The target is the universal stress protein UspA from Pseudonocardia.

Target sequence: MFRTVVWASDGSAAAERSLPWARGIAQNSGARLIAVYVNEVGLGRAAAAVADLHDEGQAAVRRAVEALQQDGINAEFVTGNVMVGGVAQVIADFARDADADLIVTGTRGRNPLVGLLVGSVTRRLLEIAPCPVLAVPSTQPRQSGDS

Starting binder: MSSDDYVVNRFIVDEDDDDDVRYLIVIGLGPDDDDATYFYLTIQVKPGLPKDDMGEEAEEMLEELIEVLKEIYNQ

Modelled complex:
């Protein structure tokens, strides 16, 4: 079914909850999974705080990829840097360059106010992605806790 | 519906005469609407098909994806 699945993560708790869905899809398809984390570069006094958040998020995604690899999944971790507002384009470019046939992302990023609406990065991906985009719920599959 | 039931609704969200048609597909898994788990999928297909007809390739992908989501959901 799918050959290359991109998992787009911003390191948030909502994005982390999308991982079991991306894993399950890649595992059932025998697909290569590319975890994409994009560093937004801040300016001024906020730059250090933004850098710390990206360090933590990047480390979380890297550990998730390592765990997937230990489980025999063909998983990779890639990162990009962009000024604020360019995250979705970087993800779309990675997907295009990898010939991805699915992008998996969470329904919410760091903004919890949207109900049915998706986060700004996901909304942009729905507009510009070179392949289907699947936004998954922020809750884990029903097997959580037992498997 | 039962715990392995699903609901699919599809909406055209961007349509031009000469450009691809973009669908938003809402997939609900679970026993009823109040407890359903919802997924949102976009697919772009070539224009020229009847309304609500995404074509064979897109329909097959959607069907296969739903089965995979059901497997993950029920594990």
């Amino acid at each position: 079914m799918f050959r290359t699945v991109v998992w787009a993560s911003d390191g948030s708790a909502a994005a982390e909850r999308s991982l079991p869905w991306a894993r399950g899809i890649a595992q059932n398809s025998g697909a290569r999974l590319i975890a994409v984390y994009v560093n937004e570069v801040g300016l001024g006094r906020a730059a250090a705080a933004v850098a710390d958040l990206h360090d933590e998020g990047q480390a979380a995604v890297r550990r998730a990829v390592e765990a997937l690899q230990q489980d025999g999944i063909n998983a990779e971790f890639v990162t990009g840097n962009v000024m604020v507002g360019g995250v979705a384009q970087v993800i779309a470019d990675f997907a295009r360059d990898a010939d991805a046939d699915l992008i998996v992302t969470g329904t919410r990023g760091r903004n919890p106010l949207v109900g049915l609406l998706v986060g700004s990065v996901t909304r942009r991906l729905l507009e510009i992605a070179p392949c289907p985009v699947l936004a998954v719920p922020s809750t884990q599959p029903r097997q959580s806790g037992d498997s | 519906m039962s715990s392995d039931d699903y609901v699919v609704n599809r909406f055209i969200v961007d349509e031009d005469d000469d450009d691809d048609v973009r669908y938003l597909i809402v997939i609900g898994l679970g026993p009823d609407d109040d407890d359903a788990t919802y997924f949102y999928l976009t697919i772009q297909v070539k224009p020229g098909l009847p309304k609500d007809d995404m074509g064979e390739e897109a329909e097959e992908m959607l069907e296969e994806l739903i089965e995979v989501l059901k497997e993950i959901y029920n594990q």

Every structure and every effect on binding described here is a computational prediction, and none is a measurement.

## Step 1: Strand and C-terminal positions

The binder takes R22->K, L41->Q, E71->H and Q75->W. Its R22 hydrogen-bonds to the backbone of target L126 and its L41 packs against target L134, while E71 and Q75 only graze the target. Carrying these mutations, it is predicted to bind far more weakly than the parent sequence, here the starting design. No reliable pose emerges. A polar glutamine facing target L134 is one plausible cause.

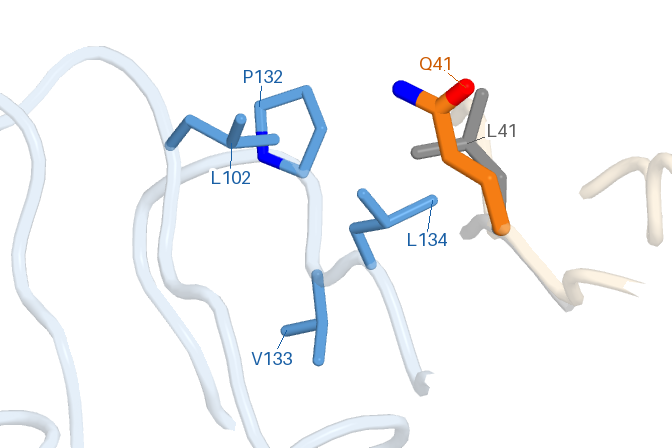
L41->Q near target P132 and L134, with the old side chain gray, the new one orange and target residues blue. These views use one predicted model apiece and draw its polar contacts as dashes; the text counts only contacts that most of the models share.

## Step 2: Strand 3 and the helix

The mutations are Y38->A, F39->L, L65->T and I72->L. Binder F39 lies against target W21, V136 and P137, L65 against F2, I25 and L134, and I72 against W21 and G24; Y38 only brushes P137. The change seems to hurt predicted binding badly. Binder L39 loses target P137 and T65 keeps only F2, while L72 retains both partners. The smaller residues at 39 and 65 probably leave the hydrophobic surface underfilled.

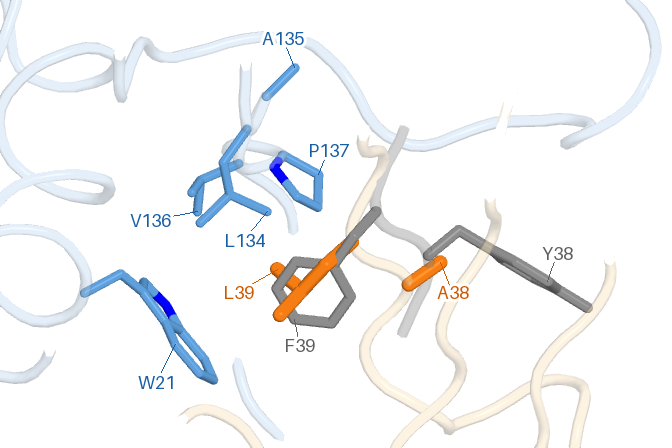
F39->L and Y38->A beside target W21, V136 and P137.

## Step 3: Positions 8, 42 and 73

This step combines V8->P, away from the interface, with T42->I and Y73->E. Binder T42 pairs backbone to backbone with target V133 and touches L126; Y73 packs on target W21 and R142, also hydrogen-bonding to the latter. Predicted binding is reduced. Binder I42 preserves its contacts, but E73 loses target R142 despite the opposite charge. The missing ring may matter, as may a proline in strand 1, since proline cannot donate a backbone hydrogen bond.

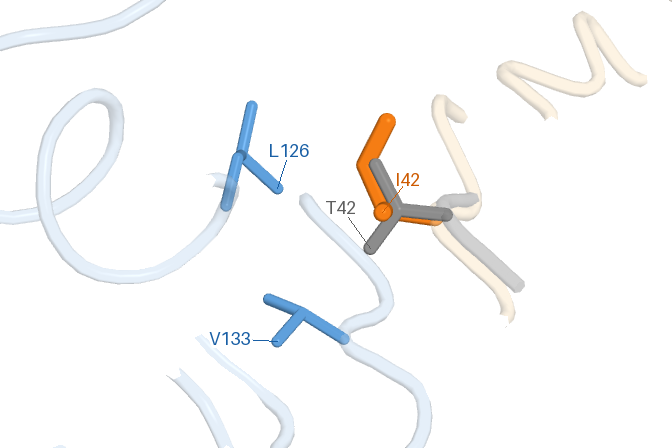
T42->I beside target L126 and V133.

## Step 4: The middle of strand 3

F39->Y, Y40->E and L41->M accompany Y73->N. Binder Y40 pairs with the backbone of target A135 and rests on T107 and L116, between F39 and L41, which cover target W21 and L134. The variant shows a large loss in computed affinity. Binder Y39 adds a hydrogen bond to target W21, but E40 keeps only its backbone pairing, M41 trades L134 for P132, and N73 hardly reaches the target. Strand pairing apparently needs side-chain packing to support it.

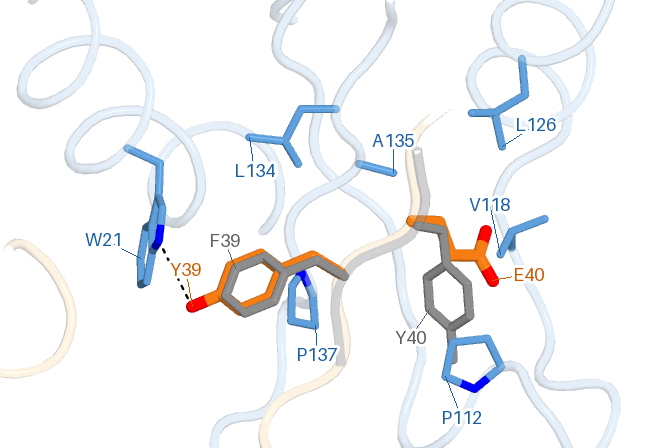
F39->Y and Y40->E with target W21, L134, A135 and P137.

## Step 5: Positions 40 to 42 and 75

Y40->L, L41->K and T42->I alter the stretch that runs along target V133 to A135, and Q75->T alters the loosely contacting terminus. The predicted outcome for target engagement is a large loss. The complex has no dependable pose. Lysine replaces a leucine that covers target L134, and burying its charge there would be costly.

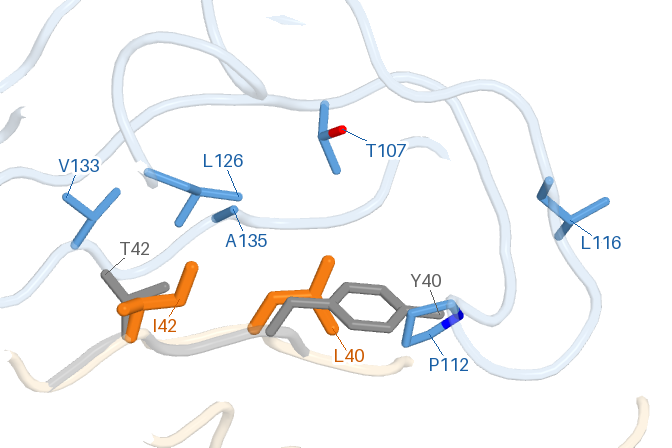
Y40->L and T42->I near target L116, L126, V133 and A135.

## Step 6: Three leucines

The mutations are L41->K, L65->I and L69->E. Binder L41 and L65 share target L134, and L69 touches target W21. Against the parent sequence, the variant loses on predicted affinity. The pose shifts: binder K41 moves to target P132, I65 exchanges I25 for W21, and F39 loses W21 and V136. Two new charges on a nonpolar face may drive the rearrangement.

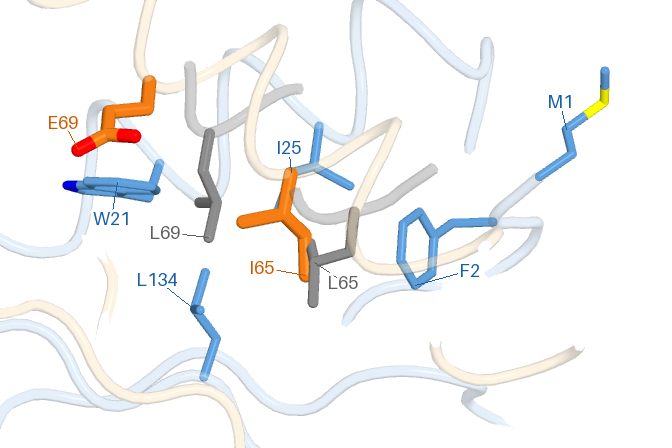
L65->I and L69->E with target F2, W21, I25 and L134.

## Step 7: Around target W21

F39->Y, I72->T and Y73->L each replace a binder residue that packs on target W21. With these, the binder is expected to be far weaker than the parent sequence. Binder Y39 keeps the same partners, T72 swaps target G24 for P20, and L73 makes no lasting contact. Thinner nonpolar cover over the tryptophan is a likely contributor.

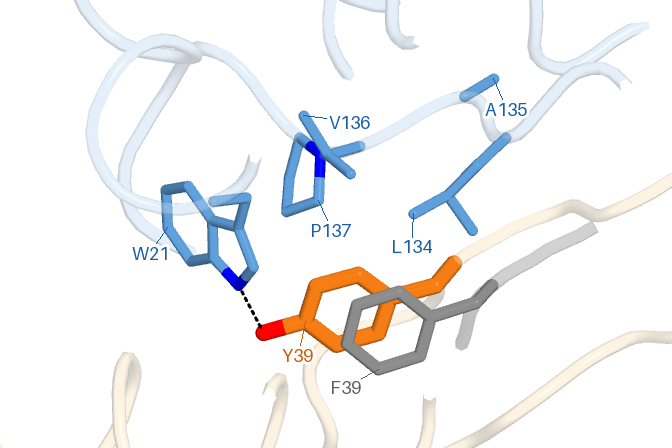
F39->Y beside target W21, V136 and P137.

## Step 8: Positions 22, 39, 64 and 75

R22->L, F39->Y, E64->R and Q75->G come together. Binder R22 bonds to the backbone of target L126, F39 covers W21, V136 and P137, E64 touches M1, and Q75 is peripheral. The change seems to hurt modelled binding. Binder Y39 and R64 keep their contacts, whereas L22 cannot make the hydrogen bond. That may contribute, as may the cost of burying a hydroxyl at 39.

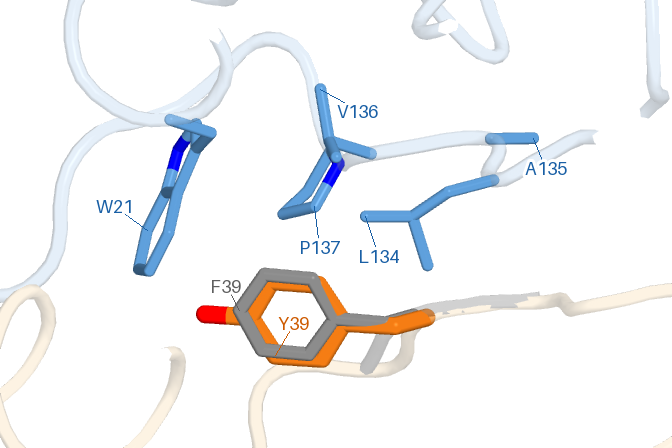
F39->Y with target W21, L134, V136 and P137.

## Step 9: Positions 13, 42 and 52

The mutations are V13->I, T42->S and D52->E. Only T42 has steady contacts, with target L126 and V133. Predicted binding is essentially unchanged, and the parent sequence stays. Binder S42 keeps the strand pairing and adds a hydrogen bond to the backbone of target L126, which I13 now grazes. The threonine methyl looks dispensable, and the added contacts bring no evident benefit.

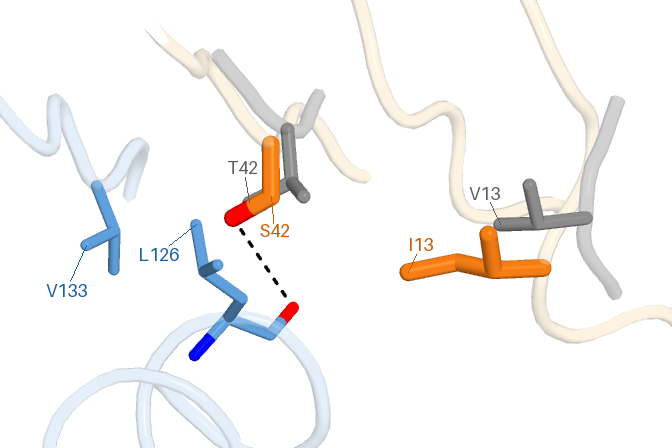
T42->S and V13->I near target L126 and V133.

## Step 10: A loop and the helix

D34->P and K70->R change residues with no steady target contact, and V68->I changes one that sits on target I25 and N28. The variant shows a gain in computed affinity, and all three mutations pass into the parent sequence. Binder I68 keeps both partners and also reaches target M1 and F2. Its extra carbon plausibly fills spare room, though proline could also help by stiffening the loop.

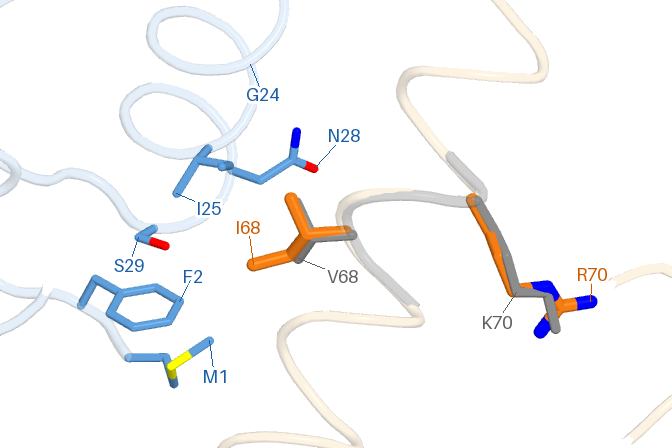
V68->I and K70->R near target M1, F2, I25 and N28.

## Step 11: Position 38 and three helix sites

The binder takes Y38->V, L65->W, E71->K and Y73->S. Its L65 sits among target F2, I25 and L134, Y73 now packs only on W21, and Y38 and E71 are marginal. The predicted effect on engagement is a loss. The pose moves, binder W65 exchanges target L134 for L102, and binder M61 and E64 lose their packing. Tryptophan may be too bulky here, displacing the helix from the target's N-terminus.

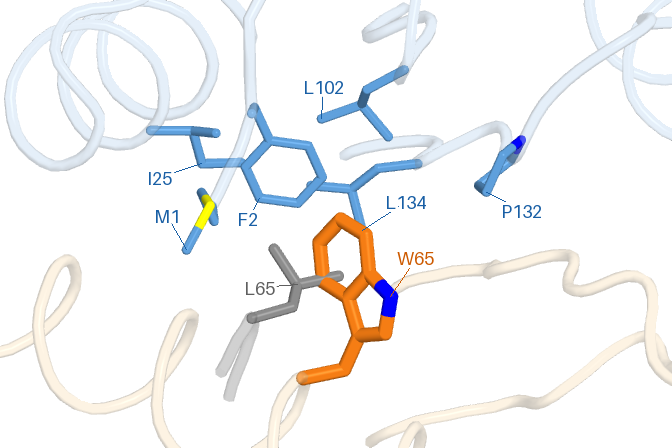
L65->W among target F2, I25, L102 and L134.

## Step 12: Two strands and position 72

The mutations are R22->D, F39->V, Y40->M and I72->W. Binder R22 now only skims target L126 and E127, F39 and I72 share W21, and Y40 contacts T107 and A135. Against the parent sequence, the variant loses heavily on predicted affinity. No credible pose is found. Removing two strand aromatics probably costs packing, and aspartate could repel target E127.

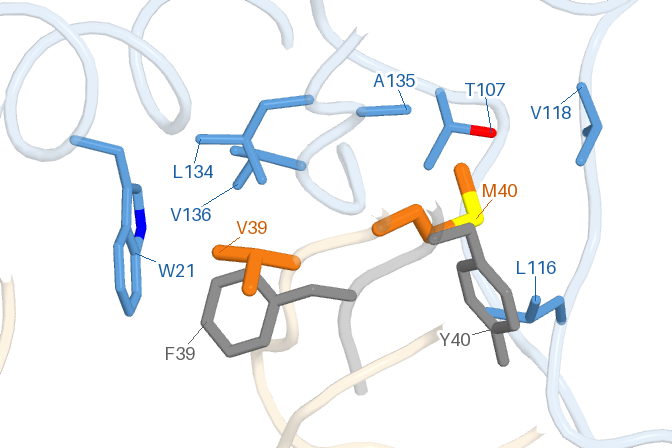
Y40->M and F39->V near target W21, T107, A135 and V136.

## Step 13: Positions 22, 39 and 69

R22->Q, at the interface rim, joins F39->R and L69->V. Binder F39 and L69 both touch target W21, and L69 also meets I25. Carrying these, the binder is predicted to be much weaker than the parent sequence. Its placement is too uncertain to assign contacts. Arginine would put a charge where phenylalanine meets nonpolar target V136 and P137, a likely penalty.

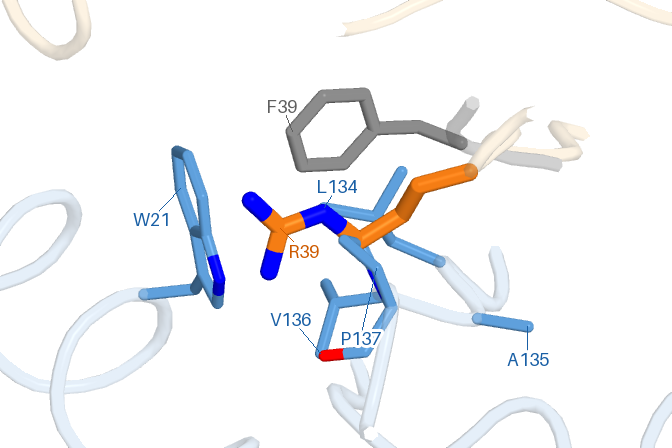
F39->R, laid onto the parent's pose, with target W21, V136 and P137.

## Step 14: Strand 3 and position 71

Y38->N and E71->D affect marginal contacts, while F39->Y and L41->K affect the residues over target W21 and L134. The change seems to hurt predicted binding severely. No trustworthy pose results. Every variant with Y39 or K41 has fallen behind its parent, suggesting that this face prefers hydrocarbon, although neither mutation appears alone.

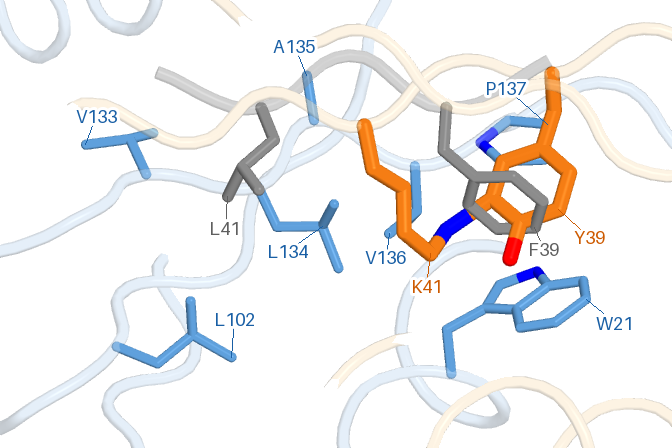
F39->Y and L41->K, laid onto the parent's pose, with target W21, L134 and V136.

## Step 15: Positions 28, 37, 42 and 61

The mutations are G28->I, T37->Q, T42->S and M61->F. Binder G28 has no steady contact, T37 touches target P137, T42 meets L126 and V133, and M61 lies on F2 and P132. Predicted binding is improved, and all four are carried forward. Binder F61 and S42 keep their partners, Q37 moves to target W21, and binder L29 also gains W21, while a few other contacts lapse. A rigid ring may suit target F2 and P132, and I28 may stabilize strand 2 without touching the target, but the credit cannot be divided.

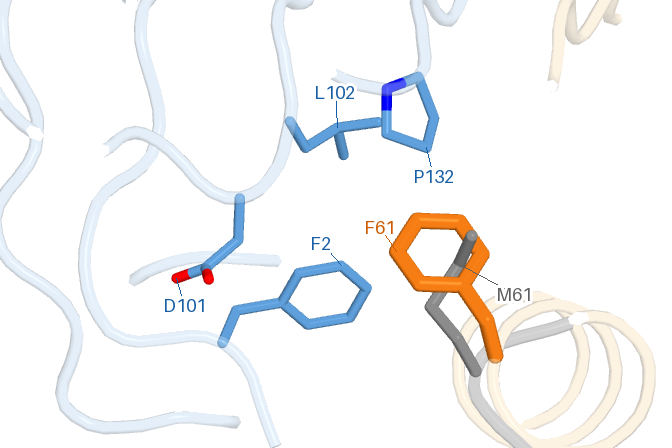
M61->F beside target F2 and P132.

## Step 16: Hydrophobic exchanges

This step combines F11->L, L41->F and I68->L. Binder F11 has no steady contact, L41 touches target L134, and I68 touches F2, I25 and N28. The variant shows a loss in computed affinity. Binder F41 adds target P132 and L68 keeps its partners, while binder Y38 loses P141 and L65 loses I25. The contacts offer no clear explanation; side-chain shape may matter as well as hydrophobicity.

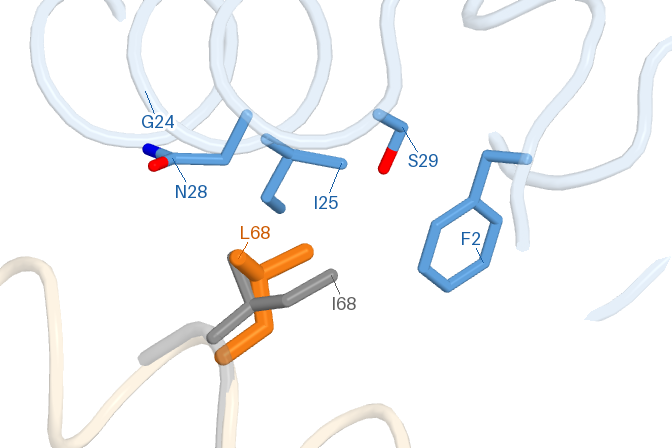
I68->L beside target F2, I25 and N28.

## Step 17: Positions 35, 43, 71 and 72

The mutations are D35->E, I43->T, E71->I and I72->A. Binder I43 packs on target P132 and I72 on W21 and G24; D35 and E71 make only glancing contact. The predicted outcome for engagement is a loss. Binder T43 still meets target P132, but A72 no longer reaches G24. Alanine probably leaves a gap beside a glycine, which has no side chain to fill it.

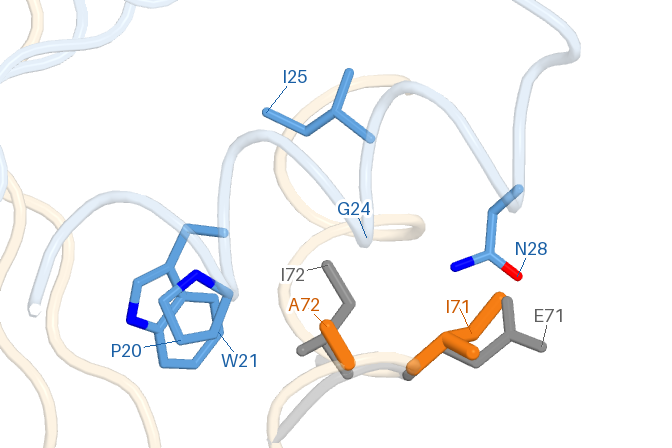
I72->A and E71->I near target W21, G24 and N28.

## What the target wants

The best design comes from step 15 and carries G28->I, D34->P, T37->Q, T42->S, M61->F, V68->I and K70->R. Its interface is modelled with confidence, and it is predicted to bind far better than the starting design.

Final binder: MSSDDYVVNRFIVDEDDDDDVRYLIVIILGPDDPDAQYFYLSIQVKPGLPKDDMGEEAEEFLEELIEILREIYNQ

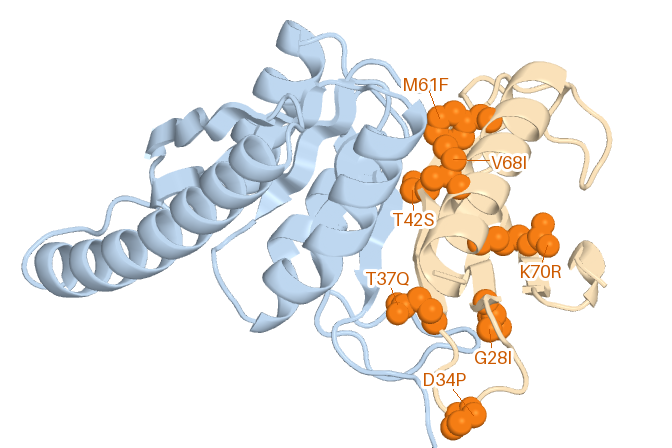
The final complex, with the target pale blue, the binder pale orange and side chains that differ from the start as orange spheres.

The predictions favor a strand paired with target V133 and A135 through binder positions 42 and 40, with serine or threonine at 42 and tyrosine at 40. Binder F39 and L41 supply nonpolar cover for target W21, L134 and V136, while R22 hydrogen-bonds to the backbone of target L126 and E127.

On the helix, they favor phenylalanine at 61 against target F2 and P132, medium aliphatic residues at 65, 68, 69 and 72 across target F2, I25, W21 and G24, and tyrosine at 73 against W21.

Because mutations come in groups, these preferences are inferences. The predictions argue against polar or charged groups at binder positions 39 and 41, against shrinking the residues around target W21, and against tryptophan at binder positions 65 or 72.